# Substitutions in a minibinder against a COQ10 START domain protein

The target is a coenzyme Q-binding protein COQ10 START domain-containing protein from Chromobacteriaceae. Its binding site combines a helical stretch with a neighboring loop and strand.

Target sequence: MIVSSETPAGPGFLPMQHVEKSVLVAHTPAQMYALVDDIEHYSRFLPWCGKAEVLSRDGGQVVASLHIDYLKVRQQFTTRNHNVENESIKMELVEGPFELLEGLWHFKPLGEFGCKIEFSLRYQFSSRILEKLIGPVFGHISGTLVDAFIKEADRKYGDD

Starting 94-residue minibinder: HLLDRLSPDTLQQIRDIQSDFIDAIYAAIANSGSLEELQLAMMEAQVDLYFRLNELIQAVSNLTQDEKDDIIEDQGDAAVAEAKAIYQAYLASQ

Modelled complex:
């Protein structure tokens, strides 16, 4: 069973969940940024992702639809991403089973060939039952997300 | 007492769903080749437990949504507590 940490409740009445991960990798900020922003590729390497579609891309703003199909959970949500090329991707909820969903990627240079990845996610389900139905799987997904991207980066770019 | 407002058939279906979940926990313990496999199998069983309780209770016509949510949480959480005890006993035996 997954044990998630909880903080005082956010805008709704249910607990706000938080995920934070910081990792040093031997891939450049541009490489890691490009991988995270290549949303239509997600279903090829993220085991939980049944489908991922970019609905619009305009300047630094991306609207995407993501479908979870994992461990009997089938759930769709839509995000709006605010990108700063090679530096950051901020994600916010457009629609889904959440009262709030906010994510943030930072890709910080580490020498000429490396990157410090900082990922944070906070979310709150829109009902007690959605938390019970989706929460354990979503907690697992969000807790392993950075490692999944690093594994794909190693495959795609090599162990640099 | 909210359970008193449920038909005997609905009460029996709740017990069957809980029993099926506990059976799935024992099966996961018996069949998993690693701790990671076991934890994922238990997570999948837990999702199935709440999904089946939700489908059953949402169909009940004489309850408010809050009352339905309370039954689903209480009955699901009771089964999860039993599963947690089973899992801890298994870990202690390894």
């Amino acid at each position: 069973m997954i044990v998630s940490s909880e903080t005082p409740a956010g805008p709704g009445f249910l607990p706000m969940q938080h995920v934070e991960k910081s990792v040093l990798v031997a891939h450049t900020p541009a490489q890691m940024y490009a991988l995270v922003d290549d949303i239509e590729h997600y279903s090829r390497f993220l085991p939980w992702c049944g489908k991922a579609e970019v609905l619009s891309r305009d300047g630094g703003q991306v609207v995407a639809s993501l479908h979870i199909d994992y461990l009997k959970v089938r759930q769709q949500f839509t995000t709006r991403n605010h990108n700063v090329e090679n530096e950051s991707i901020k994600m916010e909820l457009v629609e889904g089973p959440f009262e709030l969903l906010e994510g943030l990627w930072h890709f910080k240079p580490l020498g000429e060939f490396g990157c410090k990845i900082e990922f944070s996610l906070r979310y709150q389900f829109s009902s007690r039952i959605l938390e019970k139905l989706i929460g354990p799987v979503f907690g697992h997904i969000s807790g392993t997300l950075v490692d999944a991207f690093i594994k794909e980066a190693d495959r795609k770019y090599g162990d640099d | 007492h909210l359970l008193d407002r449920l038909s005997p058939d609905t009460l029996q279906q709740i017990r069957d769903i809980q029993s099926d979940f506990i059976d799935a926990i024992y099966a996961a313990i018996a069949n998993s080749g690693s701790l990671e496999e076991l934890q994922l199998a238990m997570m999948e069983a837990q999702v199935d437990l709440y999904f089946r309780l939700n489908e059953l209770i949402q169909a009940v016509s004489n309850l408010t949504q809050d009352e339905k949510d309370d039954i689903i949480e209480d009955q699901g959480d009771a089964a999860v507590a039993e599963a947690k005890a089973i899992y801890q006993a298994y870990l202690a035996s390894q």

The target's helical stretch presents Arg128, Ile129, Lys132, Leu133, Pro136, Val137 and His140, while Leu71 and Lys72 lie in the loop and Val73 in the strand. The binder meets this surface with helices 2 and 3.

All structures are predicted, and every change in binding is a computational model's assessment of those structures rather than a measurement. Each round modifies the parent, the best design so far, and its substitutions carry forward only if the variant ranks better.

## Round 1: M43I and N54Y

On binder helix 2, Met43 sits against target Leu71, Pro136, Val137 and His140, and Asn54 touches target Leu133. The variant ranks better and becomes the parent. Ile43 keeps the same partners, while Tyr54 rests on target Ile129. A less flexible branched chain and an aromatic ring may both suit this largely nonpolar surface, but their contributions cannot be separated.

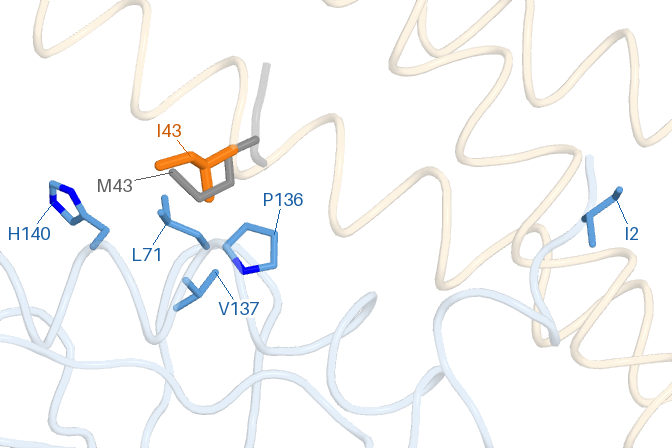
M43I beside target Ile2, Leu71, Pro136, Val137 and His140, with the old side chain gray, the new one orange and target residues blue. Here and below, any dashes link polar atoms that lie close in one sampled model; a bond that most other predictions lack is treated as absent in the text.

## Round 2: Y50F and F51K

Binder Tyr50 lies against target Lys132, and its helix 2 neighbor Phe51 only grazes target Leu133. This pair ranks better, and both substitutions carry forward. Phe50 retains its contact, while Lys51 packs against Leu133 and hydrogen bonds to the backbone of target Lys72. A long chain ending in a hydrogen bond donor plausibly helps by engaging the target's helix and loop together.

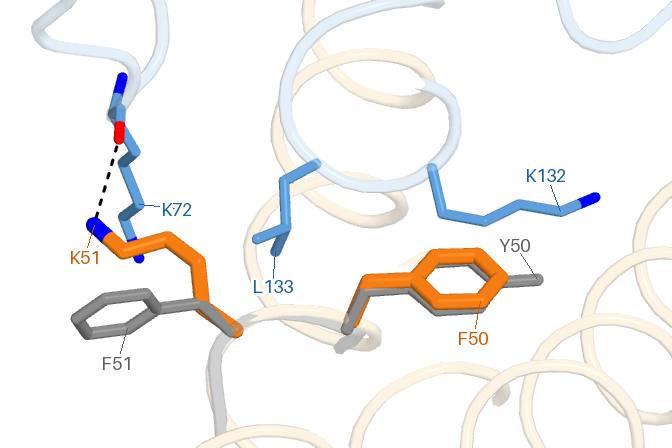
Y50F and F51K with target Lys72, Lys132 and Leu133.

## Round 3: D9E, L35D and D48E

Binder Asp9 in helix 1 and Leu35 in helix 2 have no consistent target partner, whereas Asp48 in helix 2 packs against target Lys72 and forms a salt bridge with it. The ranking is about the same, so the parent stays. Glu48 keeps the salt bridge without the packing, and in a shifted pose binder Leu40 reaches target Leu71. Conserving the charge pair may explain why so little changes.

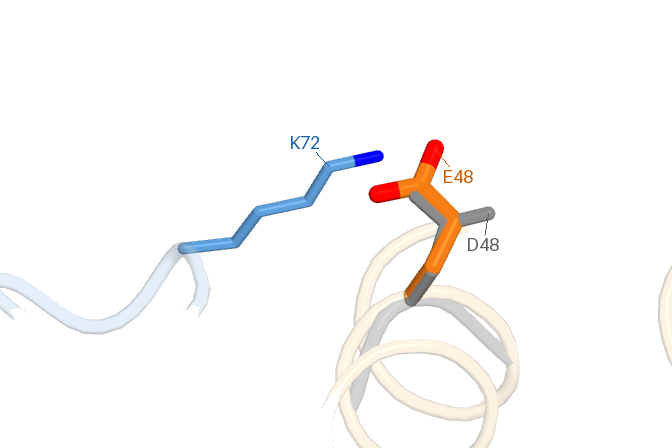
D48E near target Lys72, with the old binder overlaid on the new pose.

## Round 4: K51Q, R52K and D66E

Binder Lys51 links the target's Lys72 backbone and Leu133, while Arg52 in helix 2 and Asp66 in helix 3 make no stable contact. The resulting design ranks better and is the new parent. Gln51 preserves the interactions of the lysine it replaces, and Lys52 stays off the interface. Glu66 gains a salt bridge and a backbone hydrogen bond with target Arg128. The longer acid may be responsible, as may the removal of a positive charge near target Lys72.

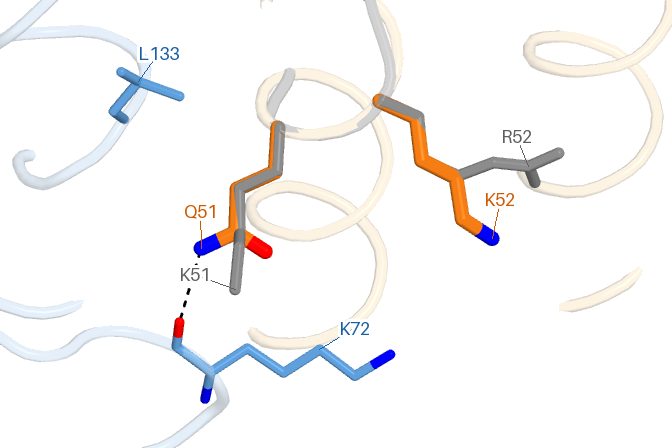
K51Q and R52K with target Lys72 and Leu133.

## Round 5: Q51E and D70H

Binder Gln51 hydrogen bonds to the target's Lys72 backbone, and Asp70 in helix 3 pairs with target Arg128. The variant ranks far worse. Glu51 only brushes the target, and His70 disengages. The pose shifts, costing binder Val47 and Asp48 their packing against Lys72 and binder Glu66 its salt bridge. Both substitutions could hurt, since charged glutamate cannot donate a hydrogen bond and histidine lacks the negative charge that complements arginine.

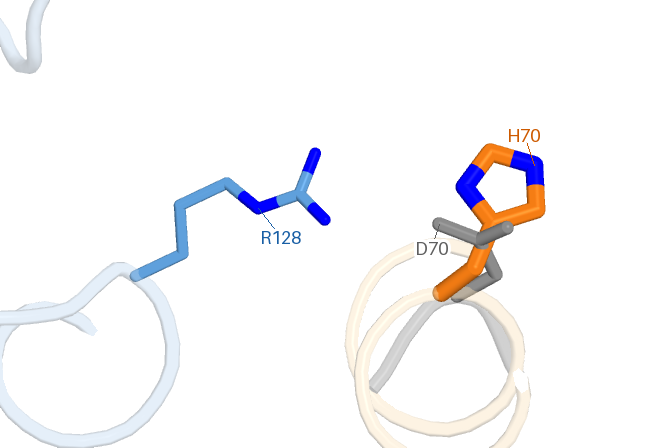
D70H near target Arg128.

## Round 6: Q51K, Y54D and E66D

In the parent, Gln51 contacts target Lys72 and Leu133, Tyr54 now covers target Ile129 and Leu133, and Glu66 pairs with target Arg128. Together the substitutions rank far worse. Lys51 holds the same contacts, but Asp54 hardly reaches Ile129, and Asp66 keeps only the backbone hydrogen bond. Replacing a ring with a short acid beside hydrophobic residues probably adds to the cost of undoing much of round 4.

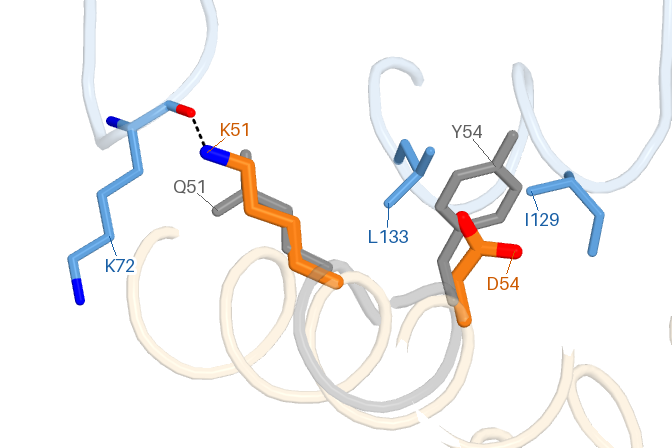
Q51K and Y54D with target Lys72, Ile129 and Leu133.

## Round 7: L40N, E44I and E73L

On binder helix 2, Leu40 touches target His140, and Glu44 touches target Leu71 and Lys72. On helix 3, Glu73 forms a salt bridge with target Arg128 and rests against Lys132. The design ranks far worse than its parent. Asn40 nearly loses His140, while Ile44 keeps its partners. Leu73 packs against target Arg128, Ile129 and Lys132, but the salt bridges from binder positions 73 and 66 disappear. Nonpolar contact apparently cannot make up for the combined losses.

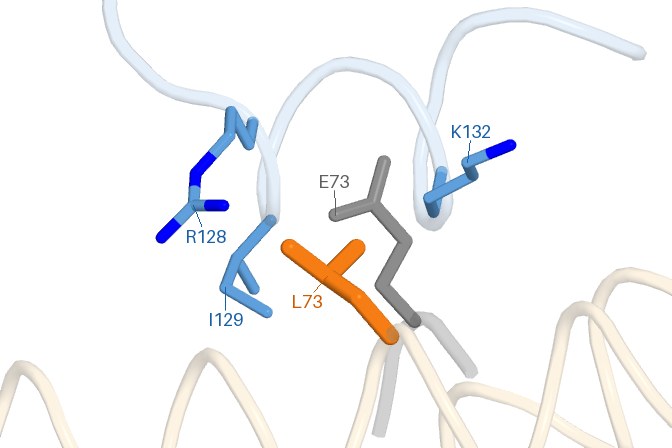
E73L with target Arg128, Ile129 and Lys132.

## Round 8: D48E and K52R

Binder Asp48 packs and pairs with target Lys72, while binder Lys52 has no regular partner. The ranking is essentially unchanged, and the parent is retained. Glu48 maintains the salt bridge, and Arg52 remains unengaged. Together with round 3, this suggests that position 48 accepts either acid.

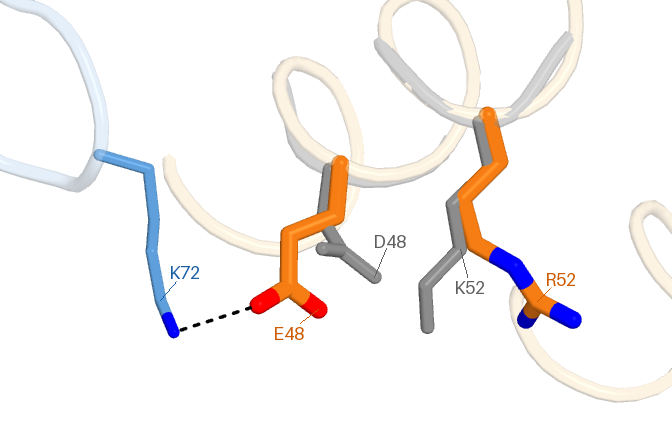
D48E and K52R with target Lys72.

## Round 9: E44P, Q51F and I72K

Binder Glu44 and Gln51 both contact the target loop at Lys72, and binder Ile72 in helix 3 lies against target Ile129. This combination ranks far worse. The binder cannot be placed reliably, so contacts offer no explanation. On general grounds, proline may disrupt helix 2, phenylalanine lacks a side-chain hydrogen bond donor, and lysine brings charge to a hydrophobic contact.

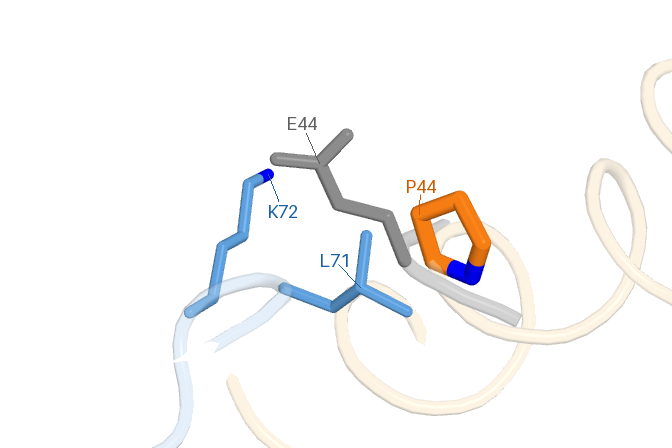
E44P with target Leu71 and Lys72.

## Round 10: Q39M, D48S and Q51A

Gln39 in binder helix 2 skims target Met1, while binder Asp48 and Gln51 engage the side chain and backbone of target Lys72, respectively. The result ranks far worse. Met39 has no lasting contact, Ser48 scarcely meets Lys72, and Ala51 only grazes target Leu133. The likely cause is the loss of both the salt bridge and the hydrogen bond to the loop.

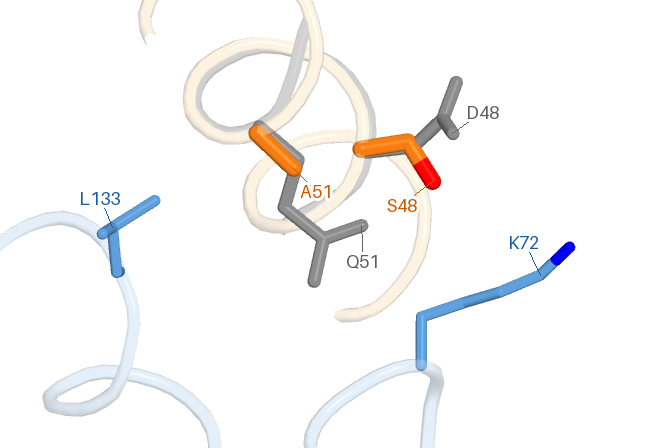
Q51A and D48S with target Lys72 and Leu133.

## Round 11: I43V, Q51I and D70N

Binder Ile43 contacts target Leu71, Pro136, Val137 and His140, Gln51 bonds to the target's Lys72 backbone, and Asp70 pairs with target Arg128. With these replaced, the design ranks far worse. Val43 no longer reaches His140, Ile51 loses the hydrogen bond and most of its packing, and Asn70 trades the salt bridge for a hydrogen bond. These separate losses probably accumulate.

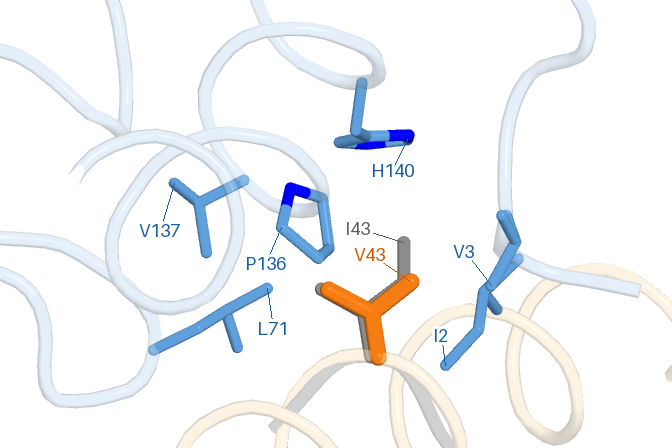
I43V among target Ile2, Val3, Leu71, Pro136, Val137 and His140.

## Round 12: D69A and E73R

In binder helix 3, Asp69 touches target Ile129, and Glu73 engages target Arg128 and Lys132. The pair ranks far worse. Ala69 still touches Ile129, but Arg73 puts a positive charge beside Arg128. Repulsion in place of a salt bridge is the likeliest reason, although losing the acid at position 69 may contribute.

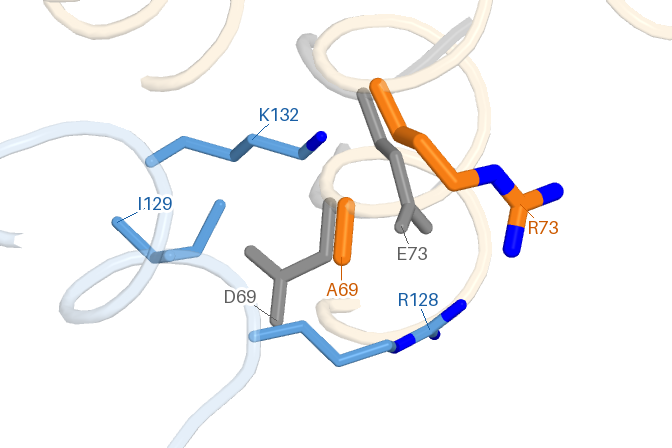
E73R and D69A with target Arg128, Ile129 and Lys132.

## Round 13: Q39E and A92E

Binder Gln39 has marginal contact with target Met1, and Ala92 in helix 3 lies outside the interface. The variant ranks about level with the parent and is not kept. Neither glutamate gains a partner, which suggests that these peripheral positions tolerate negative charge without benefiting from it.

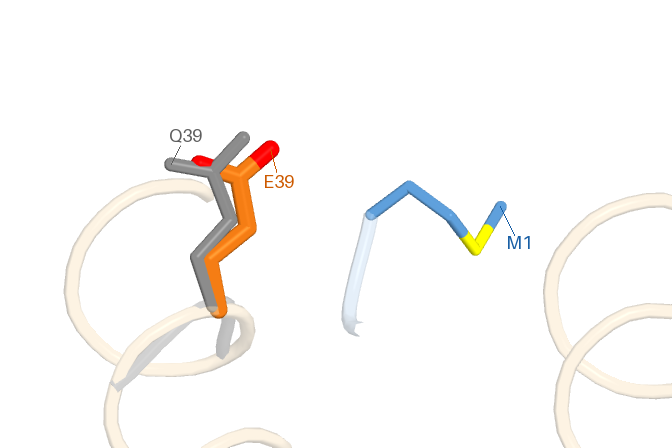
Q39E near target Met1.

## Round 14: V47I and F50S

Val47 in binder helix 2 sits against target Lys72 and Val73, and Phe50 against target Lys132. The substitutions rank worse. Ile47 extends its packing to target Pro136 and Val137, and Ser50 keeps contact with Lys132 while hydrogen bonding to its backbone. Binder Asp48, however, stops packing against Lys72. The contacts do not clearly explain the outcome, though loss of the ring or crowding by isoleucine could outweigh the gains.

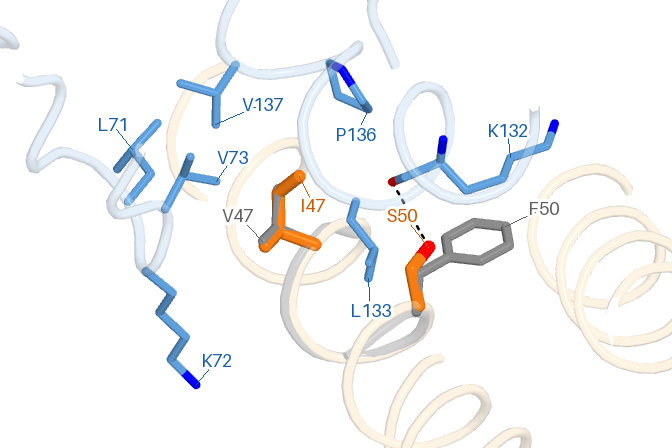
V47I and F50S with target Leu71, Lys72, Val73, Lys132, Leu133, Pro136 and Val137.

## Round 15: I43W, E44M and I72Y

Binder Ile43 occupies the patch around target Val137, Glu44 lies against target Leu71 and Lys72, and binder Ile72 meets target Ile129. The variant ranks far worse, and the prediction yields no dependable arrangement of the complex. One possibility is that large rings do not fit where the isoleucines sit.

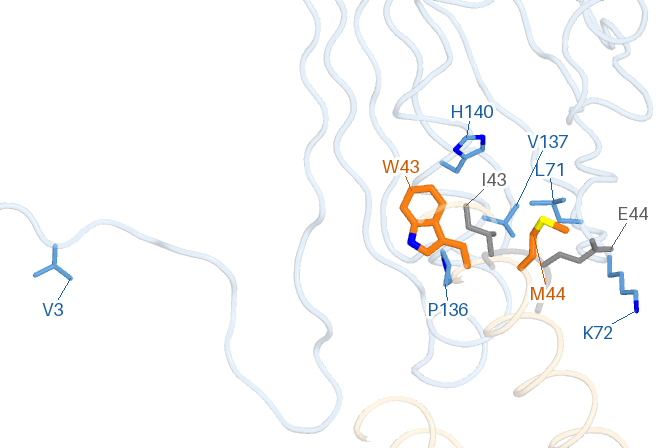
I43W and E44M with target Val3, Leu71, Lys72, Pro136, Val137 and His140.

## Round 16: E44Q and D69L

Binder Glu44 contacts target Leu71 and Lys72, and Asp69 contacts target Ile129, neither through a salt bridge. Replacing them gives a design that ranks far worse. Gln44 keeps its partners and Leu69 adds target Arg128, but binder Val47 and Asp48 lose their packing against Lys72, and binder Ile72 leaves Ile129. The acids may help position the binder through longer-range attraction to this basic site.

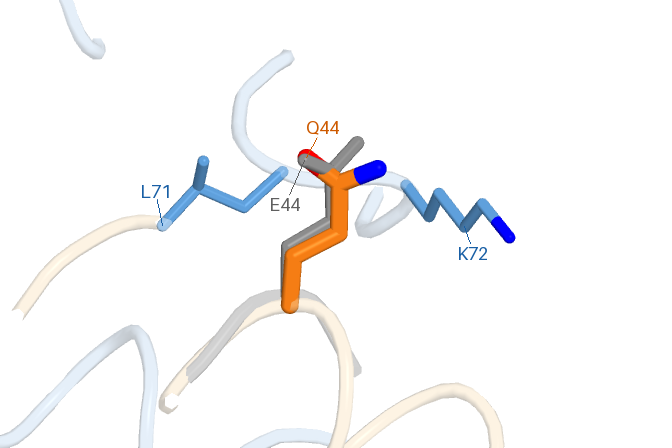
E44Q with target Leu71 and Lys72.

## The final design

The best design is the one from round 4. It carries M43I, Y50F, F51Q, R52K, N54Y and D66E, ranks far better than the start, and has a confidently predicted interface.

Final sequence: HLLDRLSPDTLQQIRDIQSDFIDAIYAAIANSGSLEELQLAMIEAQVDLFQKLYELIQAVSNLTQEEKDDIIEDQGDAAVAEAKAIYQAYLASQ

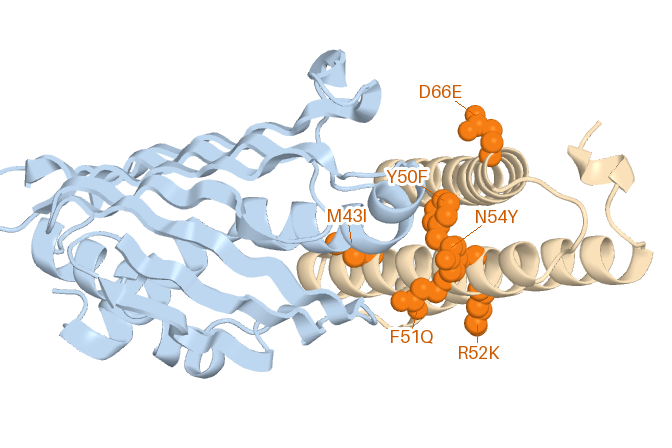
The final complex, with the target pale blue, the binder pale orange and side chains that differ from the start as orange spheres.

## What this target wants from a binder

The predictions favor a hydrophobic center flanked by acids that meet the target's basic residues. Because substitutions come in groups, preferences at single positions remain inferences.

On binder helix 2, the favored arrangement has Leu40 against target His140, a medium-sized nonpolar Ile43 on the target's Leu71, Pro136 and Val137 patch, and Val47 against target Val73. Aromatic rings at binder positions 50 and 54 cover target Lys132, Ile129 and Leu133. The target's Lys72 is best served by either acid at position 48 and by a hydrogen bond donor at position 51, such as glutamine or lysine, that reaches its backbone.

On binder helix 3, the predictions favor Glu66, Asp70 and Glu73 around target Arg128, with Ile72 against target Ile129. Binder Asp77 pairs with target Lys132, though no round tests it.

The changes to avoid are those found in designs that rank worse: removing or reversing interface acids, including Glu44 and Asp69, losing the donor at position 51, and exchanging the rings at 50 or 54 for small polar residues. Proline in helix 2 and bulky aromatics at 43 and 72 also appear unfavorable, while the peripheral changes tried have little effect on predicted binding.